# Editing an antibody Fv against Bartonella FliL

The target is the flagellar protein FliL from Bartonella, possibly a single domain of it.

Target sequence: MILKKPVAKTSASLIMSDSRMIILPPILTNIMVSEETWIRMEVALVVKSSENISPDMAADISNDFLSFLHQMTIEQVKGPSGLMNLRADLFDSAKIRSNNKISNILISSVVIEQ

Starting Fv, with heavy and light chains each numbered sequentially: VH: QVQLVQSGAEVKKPGSSVKVSCKASGGTFGRNLVSWVRQAPGQGLEWMGWINPSVGRTNYAQKFQGRVIITADESSNTAYMELNSLKSEDTAVYYCAKAESGGGGGGYAFGFYYLDIWGQGTMVTVSS VL: DIVLTQTPLSLPVSLGDQASISCRSSQSLLTSGGNSRLHWYLQKPGQSPKLLIYKASDRASGVPDRFSGSGSGTDFTLKISRVEAEDLGVYFCSQFFSFLGATFGAGTKLELK

Predicted starting complex, target first:
């Protein structure tokens, strides 16, 4: 089953007056429901324009997101609030990892393949 | 109600390892993270890491990375914490703890980021 | 790591006194859902810690209403309106903000004068 979300707008919506976006590499992993079930997530970090996120920090956040997706079940993702819950946990982890330099995350795609 | 029952006190020599068990009694761990927390005599509480018993995935505090191994056996409803290369400063009471099971966490996947069920503690003494 | 600074570290009281314990976080603990993930535990001598307050202000089951928590973001307070003998022990604030893990304050020992 493919879960569809509004895709973040391309160039126009990615350009903010006081903020910039860091597009993370796609995150692809199994989820625990089945070794044959994969989740692929595309996400960007929104950083305040006065702040900087090092490549090491971005990699740490990517690894945190990967580790989190490994914990999830398909029911958690597909449930009535699944994507909203996912976003909330990922965003909070990015805030804490970055010492509050991440102001938002934008999930442009979540795809589950079986 | 679920209770967390830990293995008995241990006396260890420096350089050795200890493995403490934590069994869920009267239920299972559920979908909650199981944390390990230690307390040296007269000192505060120090979080060591958690395990998700459903999938066996862990997260360790940086201080313990490389020395701690947390595992779980779902068939026996038991989690384990192993601490290697013991030093005298590892003398402490070791606790396992988890959130009580309950509804979803107010818009979060795991929901329960607090510890309201604690094991009785396991004293580990490291001395020559 | 998130650092939690508790003050005071020792709080001598007489029974019946009001008591107030402060916890300050090095980073905001306000979640995207609007709750602050700051919790309070009491540890009596020889016992495991016991949850008193979660999410800054919510009392855990069975906790008397003389305990109250307040604050948001970085500054939090635990108050005891009328200290009883059973309230003596060490109070810890704790954060468990996300799946990345928890930390604890150093503790405040509530003891008789």
């Amino acid at each position: 089953m493919i879960l569809k979300k509004p895709v973040a707008k391309t160039s126009a919506s990615l350009i903010m007056s006081d903020s910039r976006m860091i597009i993370l590499p796609p995150i692809l992993t199994n989820i625990m429901v089945s070794e044959e079930t994969w989740i692929r997530m595309e996400v960007a970090l929104v950083v305040k324009s006065s702040e900087n996120i090092s490549p090491d920090m971005a990699a740490d956040i990517s690894n945190d997101f990967l580790s989190f997706l490994h914990q999830m079940t398909i029911e958690q993702v597909k449930g009535p609030s699944g994507l909203m819950n996912l976003r909330a946990d990922l965003f909070d982890s990015a805030k804490i990892r970055s010492n509050n330099k991440i102001s938002n995350i934008l999930i442009s795609s979540v795809v589950i393949e079986q | 109600q679920v209770q967390l029952v830990q293995s008995g006190a241990e006396v260890k020599k420096p350089g050795s390892s200890v493995k403490v068990s934590c069994k869920a009694s009267g239920g299972t761990f559920g979908r909650n993270l199981v944390s390990w927390v230690r307390q040296a005599p007269g000192q505060g509480l120090e979080w060591m890491g958690w395990i998700n018993p459903s999938v066996g995935r862990t997260n360790y505090a940086q201080k313990f990375q490389g020395r701690v191994i947390i595992t779980a056996d779902e068939s026996s409803n038991t989690a384990y914490m192993e601490l290697n290369s013991l030093k005298s400063e590892d003398t402490a009471v070791y606790y396992c703890a988890k959130a009580e099971s309950g509804g979803g966490g107010g818009g979060y996947a795991f929901g329960f980021y607090y510890l309201d069920i604690w094991g009785q503690g396991t004293m580990v003494t490291v001395s020559s | 790591d998130i650092v939690l600074t508790q003050t005071p570290l020792s709080l001598p009281v007489s029974l019946g006194d009001q008591a107030s314990i402060s916890c300050r976080s090095s980073q905001s603990l306000l979640t995207s859902g609007g709750n602050s993930r700051l919790h309070w535990y009491l540890q009596k001598p020889g016992q495991s810690p016991k949850l008193l307050i979660y999410k800054a202000s919510d009392r855990a089951s069975g906790v008397p209403d003389r305990f109250s928590g307040s604050g948001s973001g970085t500054d939090f307070t635990l108050k005891i309106s009328r200290v009883e003998a059973e309230d003596l022990g060490v109070y810890f604030c704790s954060q468990f903000f996300s799946f990345l893990g928890a930390t604890f304050g150093a503790g405040t020992k509530l003891e008789l004068k």

All structures and binding outcomes here are computed predictions, and none has been measured.

## The loops around target Q71 and D92

The variant with heavy R57S and light S32K should bind less tightly than the starting design, which serves as the reference. In CDR-H2, heavy R57 lies against target H70 and Q71, while serine reaches only Q71, forming a hydrogen bond. In CDR-L1, light S32 hydrogen-bonds to target D92 through both side chain and backbone. Lysine gives up those bonds, gains one to target N104 and brings its positive charge near target R87. Either edit could be responsible, and neither is kept.

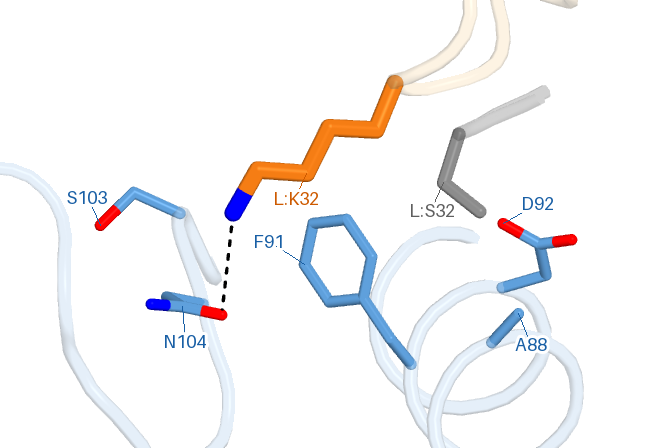
Light S32K near target F91, D92 and N104, with the old side chain gray, the new one orange and target residues blue. Here and below, any dashes link polar atoms that lie close in one sampled model; a bond that most other predictions lack is treated as absent in the text.

What heavy A109W does to predicted binding is leave it about as it is. This CDR-H3 alanine uses its backbone to hydrogen-bond to target Q76 and D89. Tryptophan replaces those bonds with packing against Q76, apparently an even trade. The reference keeps alanine.

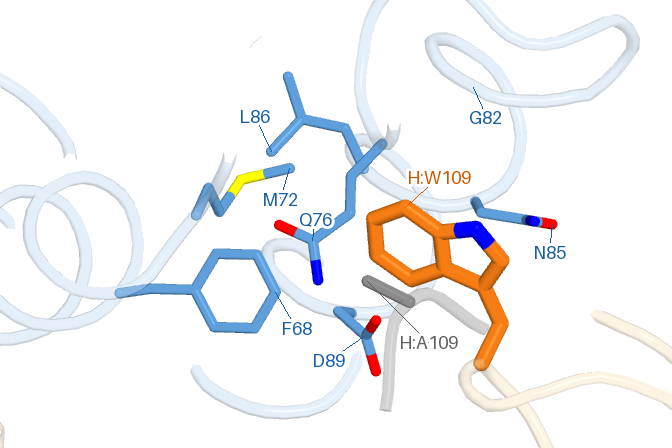
Heavy A109W with target F68, M72, Q76 and D89.

The variant combining heavy G107H, Y108V and A109N with light L100W, set against the reference, is a weaker predicted binder. In the reference, heavy G107 skims target M84, N85 and A88, heavy Y108 hydrogen-bonds to target D92, and heavy A109 supplies its backbone bonds. Light L100, in CDR-L3, rests against target D64, S93 and I96. The variant cannot be placed reliably, so its contacts offer no explanation, and it is dropped.

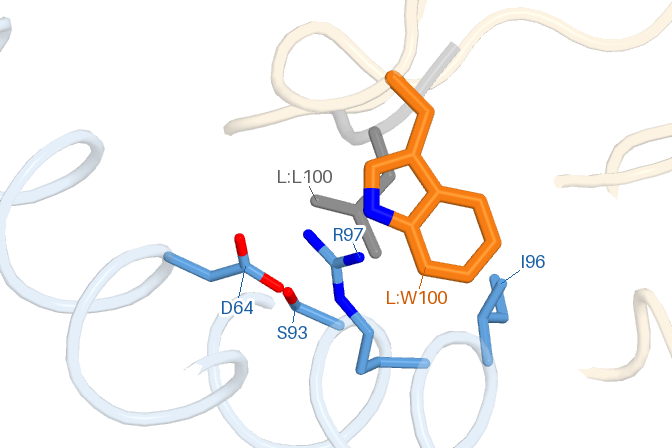
Light L100W with target D64, S93, I96 and R97.

What is modeled next is light G33R, and it appears to enhance binding. The CDR-L1 glycine has no stable contact, whereas arginine just reaches target M84, N85 and A88. Heavy N52 meanwhile loses a hydrogen bond to target Q71. Such faint new contacts hardly explain the gain, although a positive charge may suit a surface that carries target D89 and D92. This variant becomes the reference.

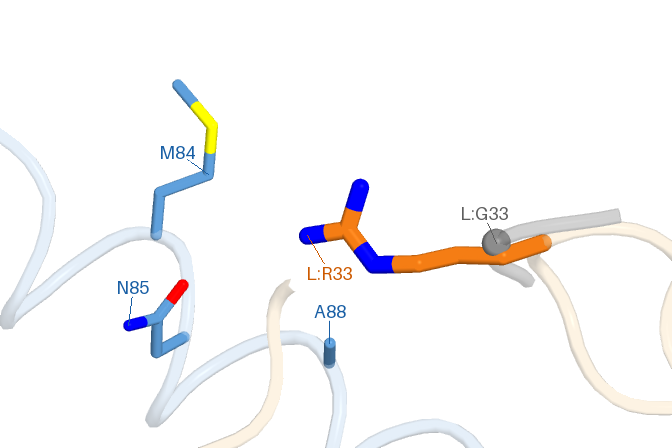
Light G33R beside target M84, N85 and A88.

## CDR-H3 and the neighboring loops

The thing to know about heavy Y108W with F110H is that the pair weakens the predicted interaction. Heavy Y108 covers target A88, D89 and D92 and hydrogen-bonds to D92. Tryptophan lacks that hydroxyl and settles instead among target F68, M72, Q76 and N85. Heavy F110 lies against target F68 and Q71, but the more polar histidine holds no lasting contact. The backbone bonds of heavy A109 and F110 also disappear, suggesting a poorly seated loop. The reference stands.

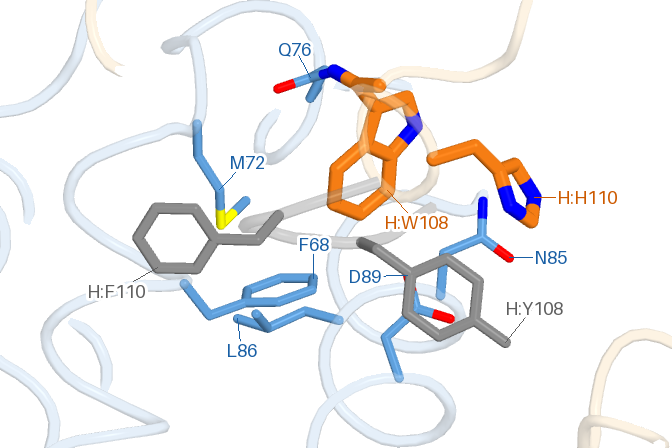
Heavy Y108W and F110H near target F68, M72, Q76 and N85, with the old binder laid onto the new pose.

Next to the reference, the variant with heavy Y108H and light L30F, R33G and F99P is predicted to bind far worse. It removes the newly added arginine and the tyrosine bonded to target D92. It also alters light L30, whose backbone bonds to target K95, and replaces the CDR-L3 ring of light F99 that covers target D64, F68 and S93. No trustworthy complex emerges, so the damage cannot be apportioned. The edits are discarded.

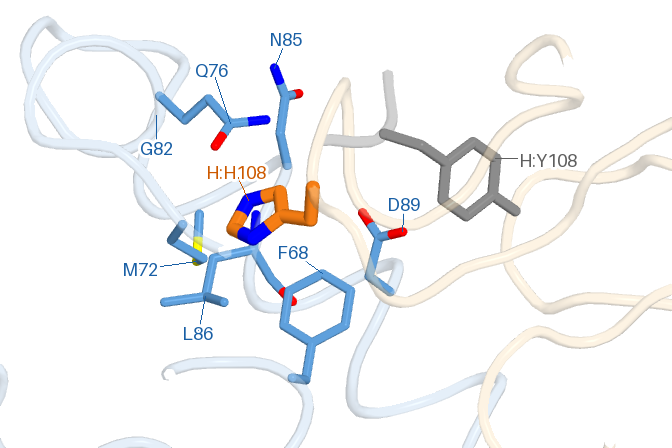
Heavy Y108H near target F68, Q76 and D89, with the variant laid onto the earlier design's pose.

The variant with heavy R57Y and light L100Y should bind less tightly than the reference. Heavy R57 hydrogen-bonds to target H70 in this reference, and tyrosine exchanges that for packing against target M32 and Q71. Light L100 touches only target D64, while tyrosine hydrogen-bonds to D64 and S93 and reaches I96 and R97. However, heavy W50 and N52 lose their hold on target Q71. A richer set of contacts at one position evidently need not improve the whole, and neither edit is kept.

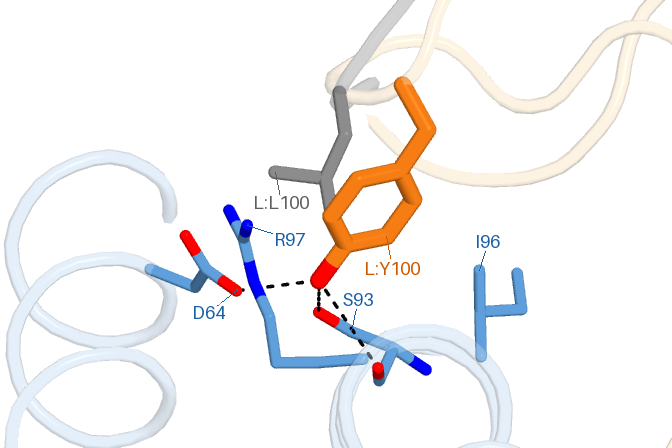
Light L100Y among target D64, S93, I96 and R97.

What heavy F110L and light S98P do to predicted binding is weaken it greatly. Leucine retains the phenylalanine's contact with target F68 but loses target Q71 and the backbone bond to target D89. In CDR-L3, light S98 sits against target S93, and proline, which constrains the backbone, makes no stable contact. The Fv shifts on the target. Light R33 gains a salt bridge to target D89, but this does not rescue the variant, which is set aside.

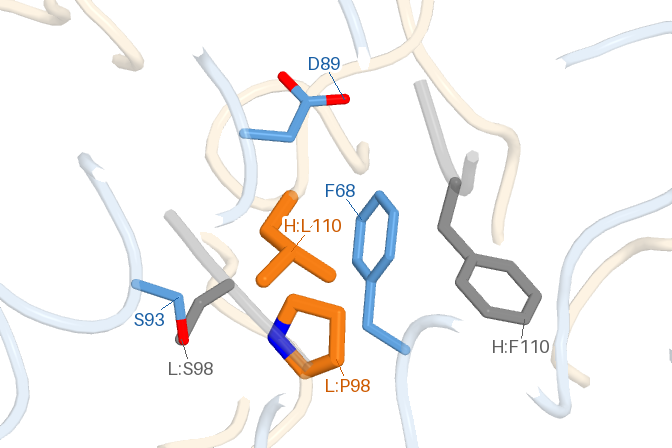
Heavy F110L and light S98P near target F68, D89 and S93, with the old binder laid onto the new pose.

## The contacts around target H70 and S93

The variant with heavy V55L and G111L, set against the reference, is a stronger predicted binder. In CDR-H2, heavy V55 touches target M32 and Q71, whereas the longer leucine lies along the target helix at L66, S67 and H70. In CDR-H3, heavy G111 has no lasting contact, and leucine reaches target Q71. The Fv repositions: heavy W50 and N52 release Q71, and heavy R31 gains hydrogen bonds to target N30. The added nonpolar surface and the new seating may both contribute. The pair is carried into a new reference.

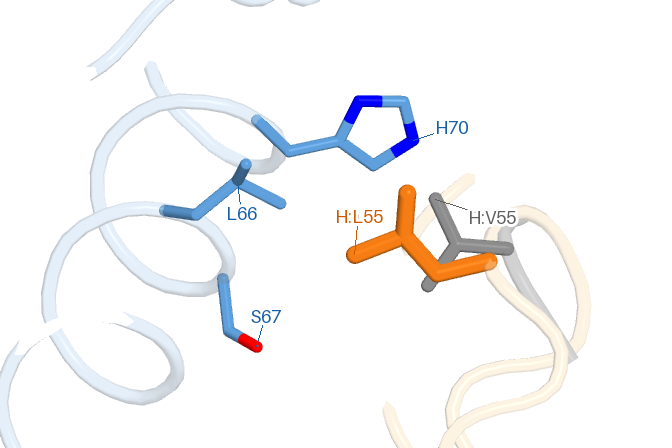
Heavy V55L beside target L66, S67 and H70, with the old binder laid onto the new pose.

What is modeled in this case is light S98Y, and it appears to impair binding severely. The serine now only grazes target I96, and tyrosine only grazes target D64. Yet the whole Fv moves, and heavy R31 loses its hydrogen bonds to target N30 and H70. A plausible reading is that this arrangement has no room for a large side chain here. Serine stays.

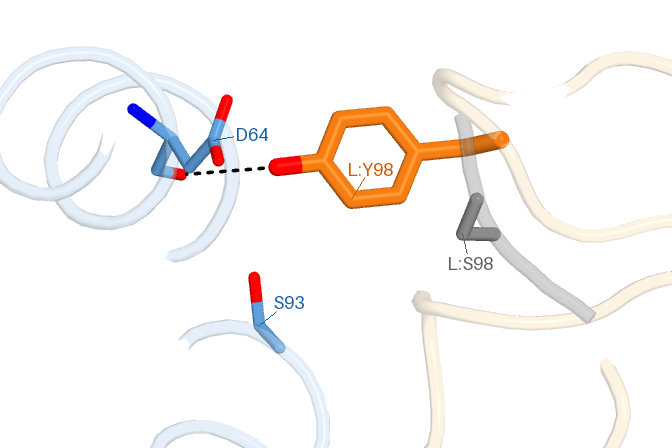
Light S98Y near target D64 and S93, with the old binder laid onto the new pose.

## CDR-H1 and the target around N30

The thing to know about heavy R31M is that it weakens the predicted interaction. This CDR-H1 arginine hydrogen-bonds to target N30 and to the backbone of N30, I31 and H70, and forms a salt bridge with target E35. Methionine keeps the backbone bond to target Q71 and lies against V33, H70 and Q71, but the other polar links vanish. Since this edit stands alone, it suggests that the guanidinium group matters beyond side-chain length. Arginine is retained.

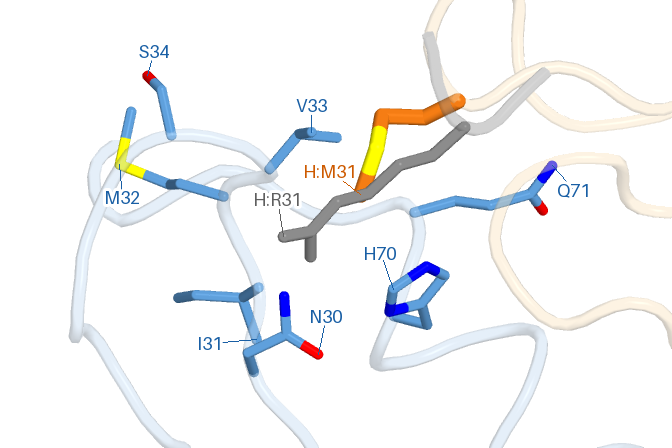
Heavy R31M among target N30, I31, V33, H70 and Q71.

Next to the reference, the variant with heavy R31S, F110L and L111E and light S32D is predicted to bind far worse. Serine is too short to reproduce the arginine's network. Heavy F110 by now only brushes target Q71 and Q76, while glutamate puts a charge where heavy L111 meets Q71. Aspartate places an acid where light S32 bonds to the acidic target D92. These are possible liabilities only, because no dependable pose is obtained. The reference is unchanged.

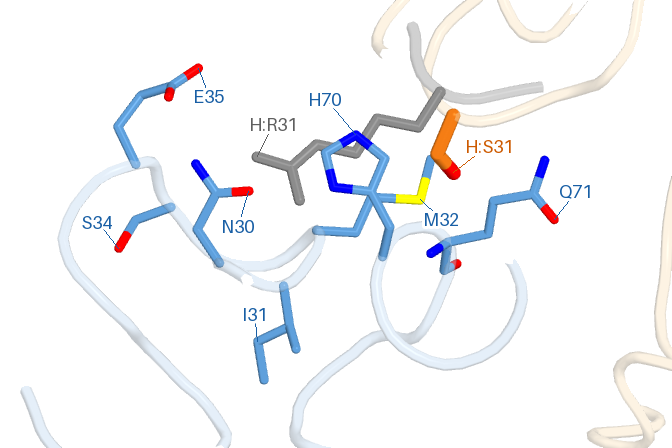
Heavy R31S near target N30, E35, H70 and Q71, with the variant laid onto the earlier design's pose.

The variant with heavy R31N, L55V and L111G and light R33G should bind far less tightly than the reference. It amounts to the starting design with asparagine at heavy 31, where it merely skims target Q76. Valine leaves the target L66–H70 patch for Q71, and neither glycine holds a contact. Light R33's salt bridge to target D89, present in the reference, is therefore lost. The Fv shifts and recovers early contacts through heavy W50 and N52, apparently a poor substitute. The variant is dropped.

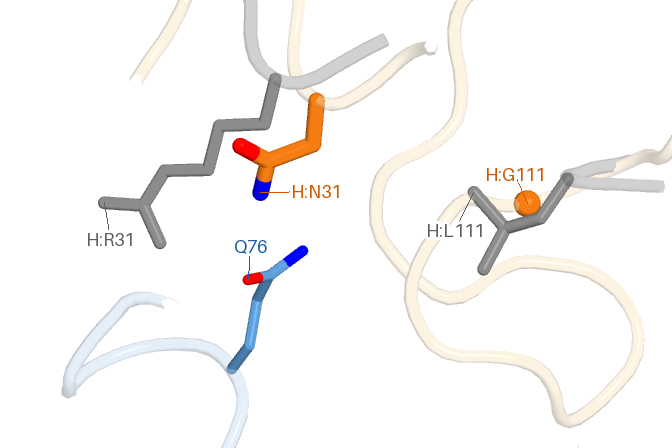
Heavy R31N and L111G with target Q76, the old binder laid onto the new pose.

What heavy R31Y and Y108R do to predicted binding is weaken it sharply. Tyrosine at heavy 31 keeps none of the arginine's contacts. Heavy Y108 now nestles among target F68, M72, Q76, L86 and D89, and arginine trades most of this largely nonpolar packing for contact with N85 and a salt bridge to D89. The pose changes, and heavy S54 and L55 leave target H70. The new charge pair seems insufficient to offset these losses, and both edits are rejected.

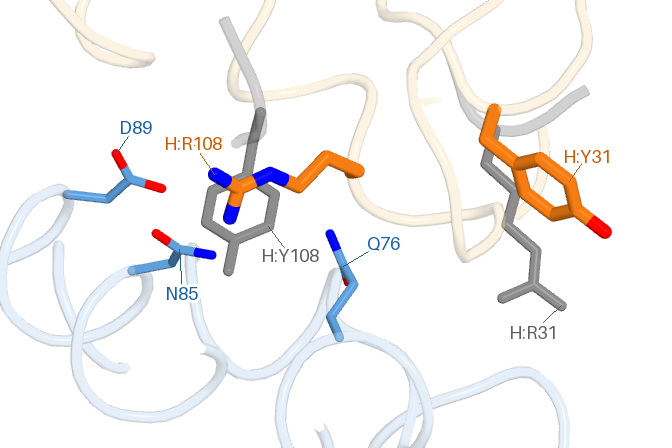
Heavy R31Y and Y108R with target Q76, N85 and D89, the old binder laid onto the new pose.

## The light chain along target D92 to R97

The variant with heavy S54T and light T31D, F97Y and L100T, set against the reference, is a stronger predicted binder. Heavy T54 preserves the serine's hydrogen bond to target H70, and light Y97 covers target D92 and I96 as phenylalanine does. Light T100 keeps the leucine's contact with target R97 but releases I96. Light T31 only grazes target D92, and aspartate there adds a normally unfavorable like charge. Elsewhere, light S98 gains a hydrogen bond to target S93 and heavy R57 reaches target D64, while heavy L111 leaves Q71. The contacts single out no cause, and all four edits enter the reference.

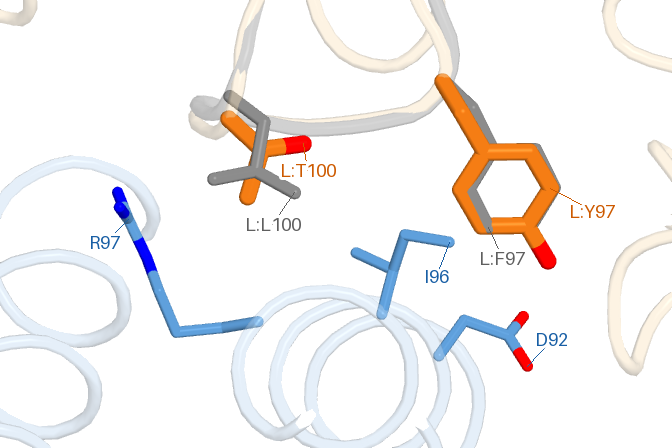
Light F97Y and L100T against target D92, I96 and R97.

What is modeled here is heavy L33N and N59S with light S32A and S98N, and the set appears to impair binding greatly. Heavy 33 only brushes target Q71 before and after, and heavy 59 loses a marginal contact with target R97. Light A32 still touches target A88 but lacks the serine's bonds to D92. Light N98 gives up the bond to target S93 and just reaches F68. The lost serine bonds are the likeliest cause, though neither is tested alone. The reference stands.

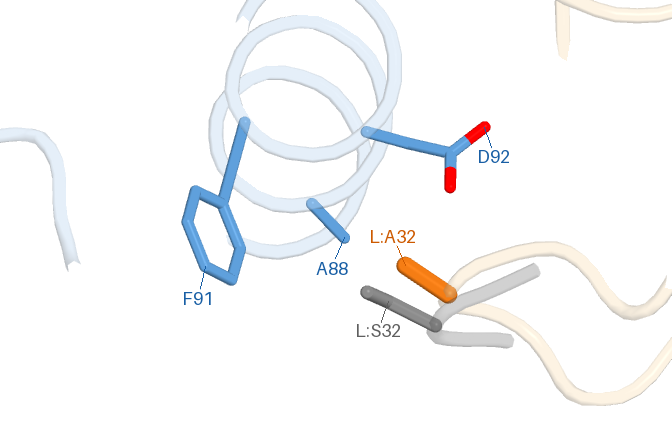
Light S32A near target A88, F91 and D92.

The thing to know about light S98M is that it greatly weakens the predicted interaction. Methionine cannot make the serine's hydrogen bond to target S93 and extends to target Q71 instead. As with tyrosine at this position, the Fv moves and heavy R31 loses its bonds to target N30 and H70. Bulk in CDR-L3 thus seems to disturb a distant heavy-chain anchor. Serine is kept.

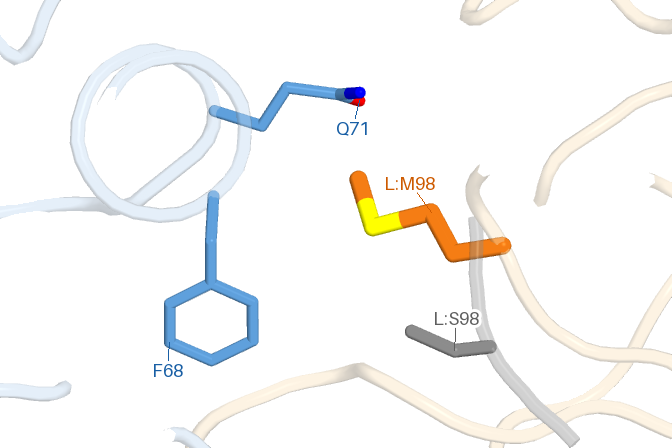
Light S98M near target F68 and Q71, with the old binder laid onto the new pose.

## What FliL asks of a binder

The best design carries heavy S54T, V55L and G111L with light T31D, G33R, F97Y and L100T. It is predicted to bind far better than the start, and its interface is modeled with confidence.

Final sequence: VH: QVQLVQSGAEVKKPGSSVKVSCKASGGTFGRNLVSWVRQAPGQGLEWMGWINPTLGRTNYAQKFQGRVIITADESSNTAYMELNSLKSEDTAVYYCAKAESGGGGGGYAFLFYYLDIWGQGTMVTVSS VL: DIVLTQTPLSLPVSLGDQASISCRSSQSLLDSRGNSRLHWYLQKPGQSPKLLIYKASDRASGVPDRFSGSGSGTDFTLKISRVEAEDLGVYFCSQFYSFTGATFGAGTKLELK

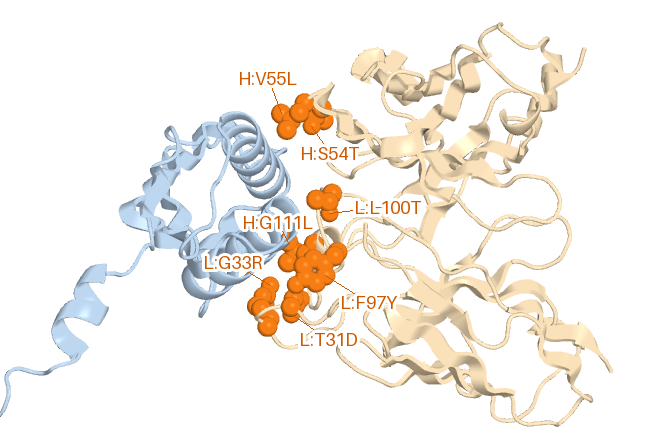
The whole final complex, with the target pale blue, the binder pale orange and side chains that differ from the start as orange spheres.

The predictions most clearly favor two residues, each supported by single edits. Arginine at heavy 31 hydrogen-bonds to target N30 and the backbone around M32 and H70. Serine at light 98 is small enough to fit beside target S93 and bonds to it.

Along the target helix from D64 to M72, the models favor nonpolar packing edged with polar bonds. Heavy L55, F110 and L111 and light F99 cover target L66, F68, H70 and M72. Heavy T54 bonds to target H70, heavy Y113 to Q71, and heavy R57 to D64 and S67. Evidence for these positions comes from combined edits or from the structure alone.

At the acidic target D89 and D92, the predictions favor positive charge and a small hydrogen-bond donor. Light R33, beneficial on its own, pairs with D89, while light R37 and S32 engage D92. The ring of light Y97 covers target I96. Light D31 comes with a successful set of edits and has no demonstrated benefit itself.

The predictions argue against enlarging light 98 or removing the guanidinium at heavy 31. Replacing light S32 or heavy R57, Y108 or F110 also looks risky, though these are only tried in combination. An added salt bridge or larger side chain is no assurance of tighter predicted binding when it comes at the cost of the existing anchors.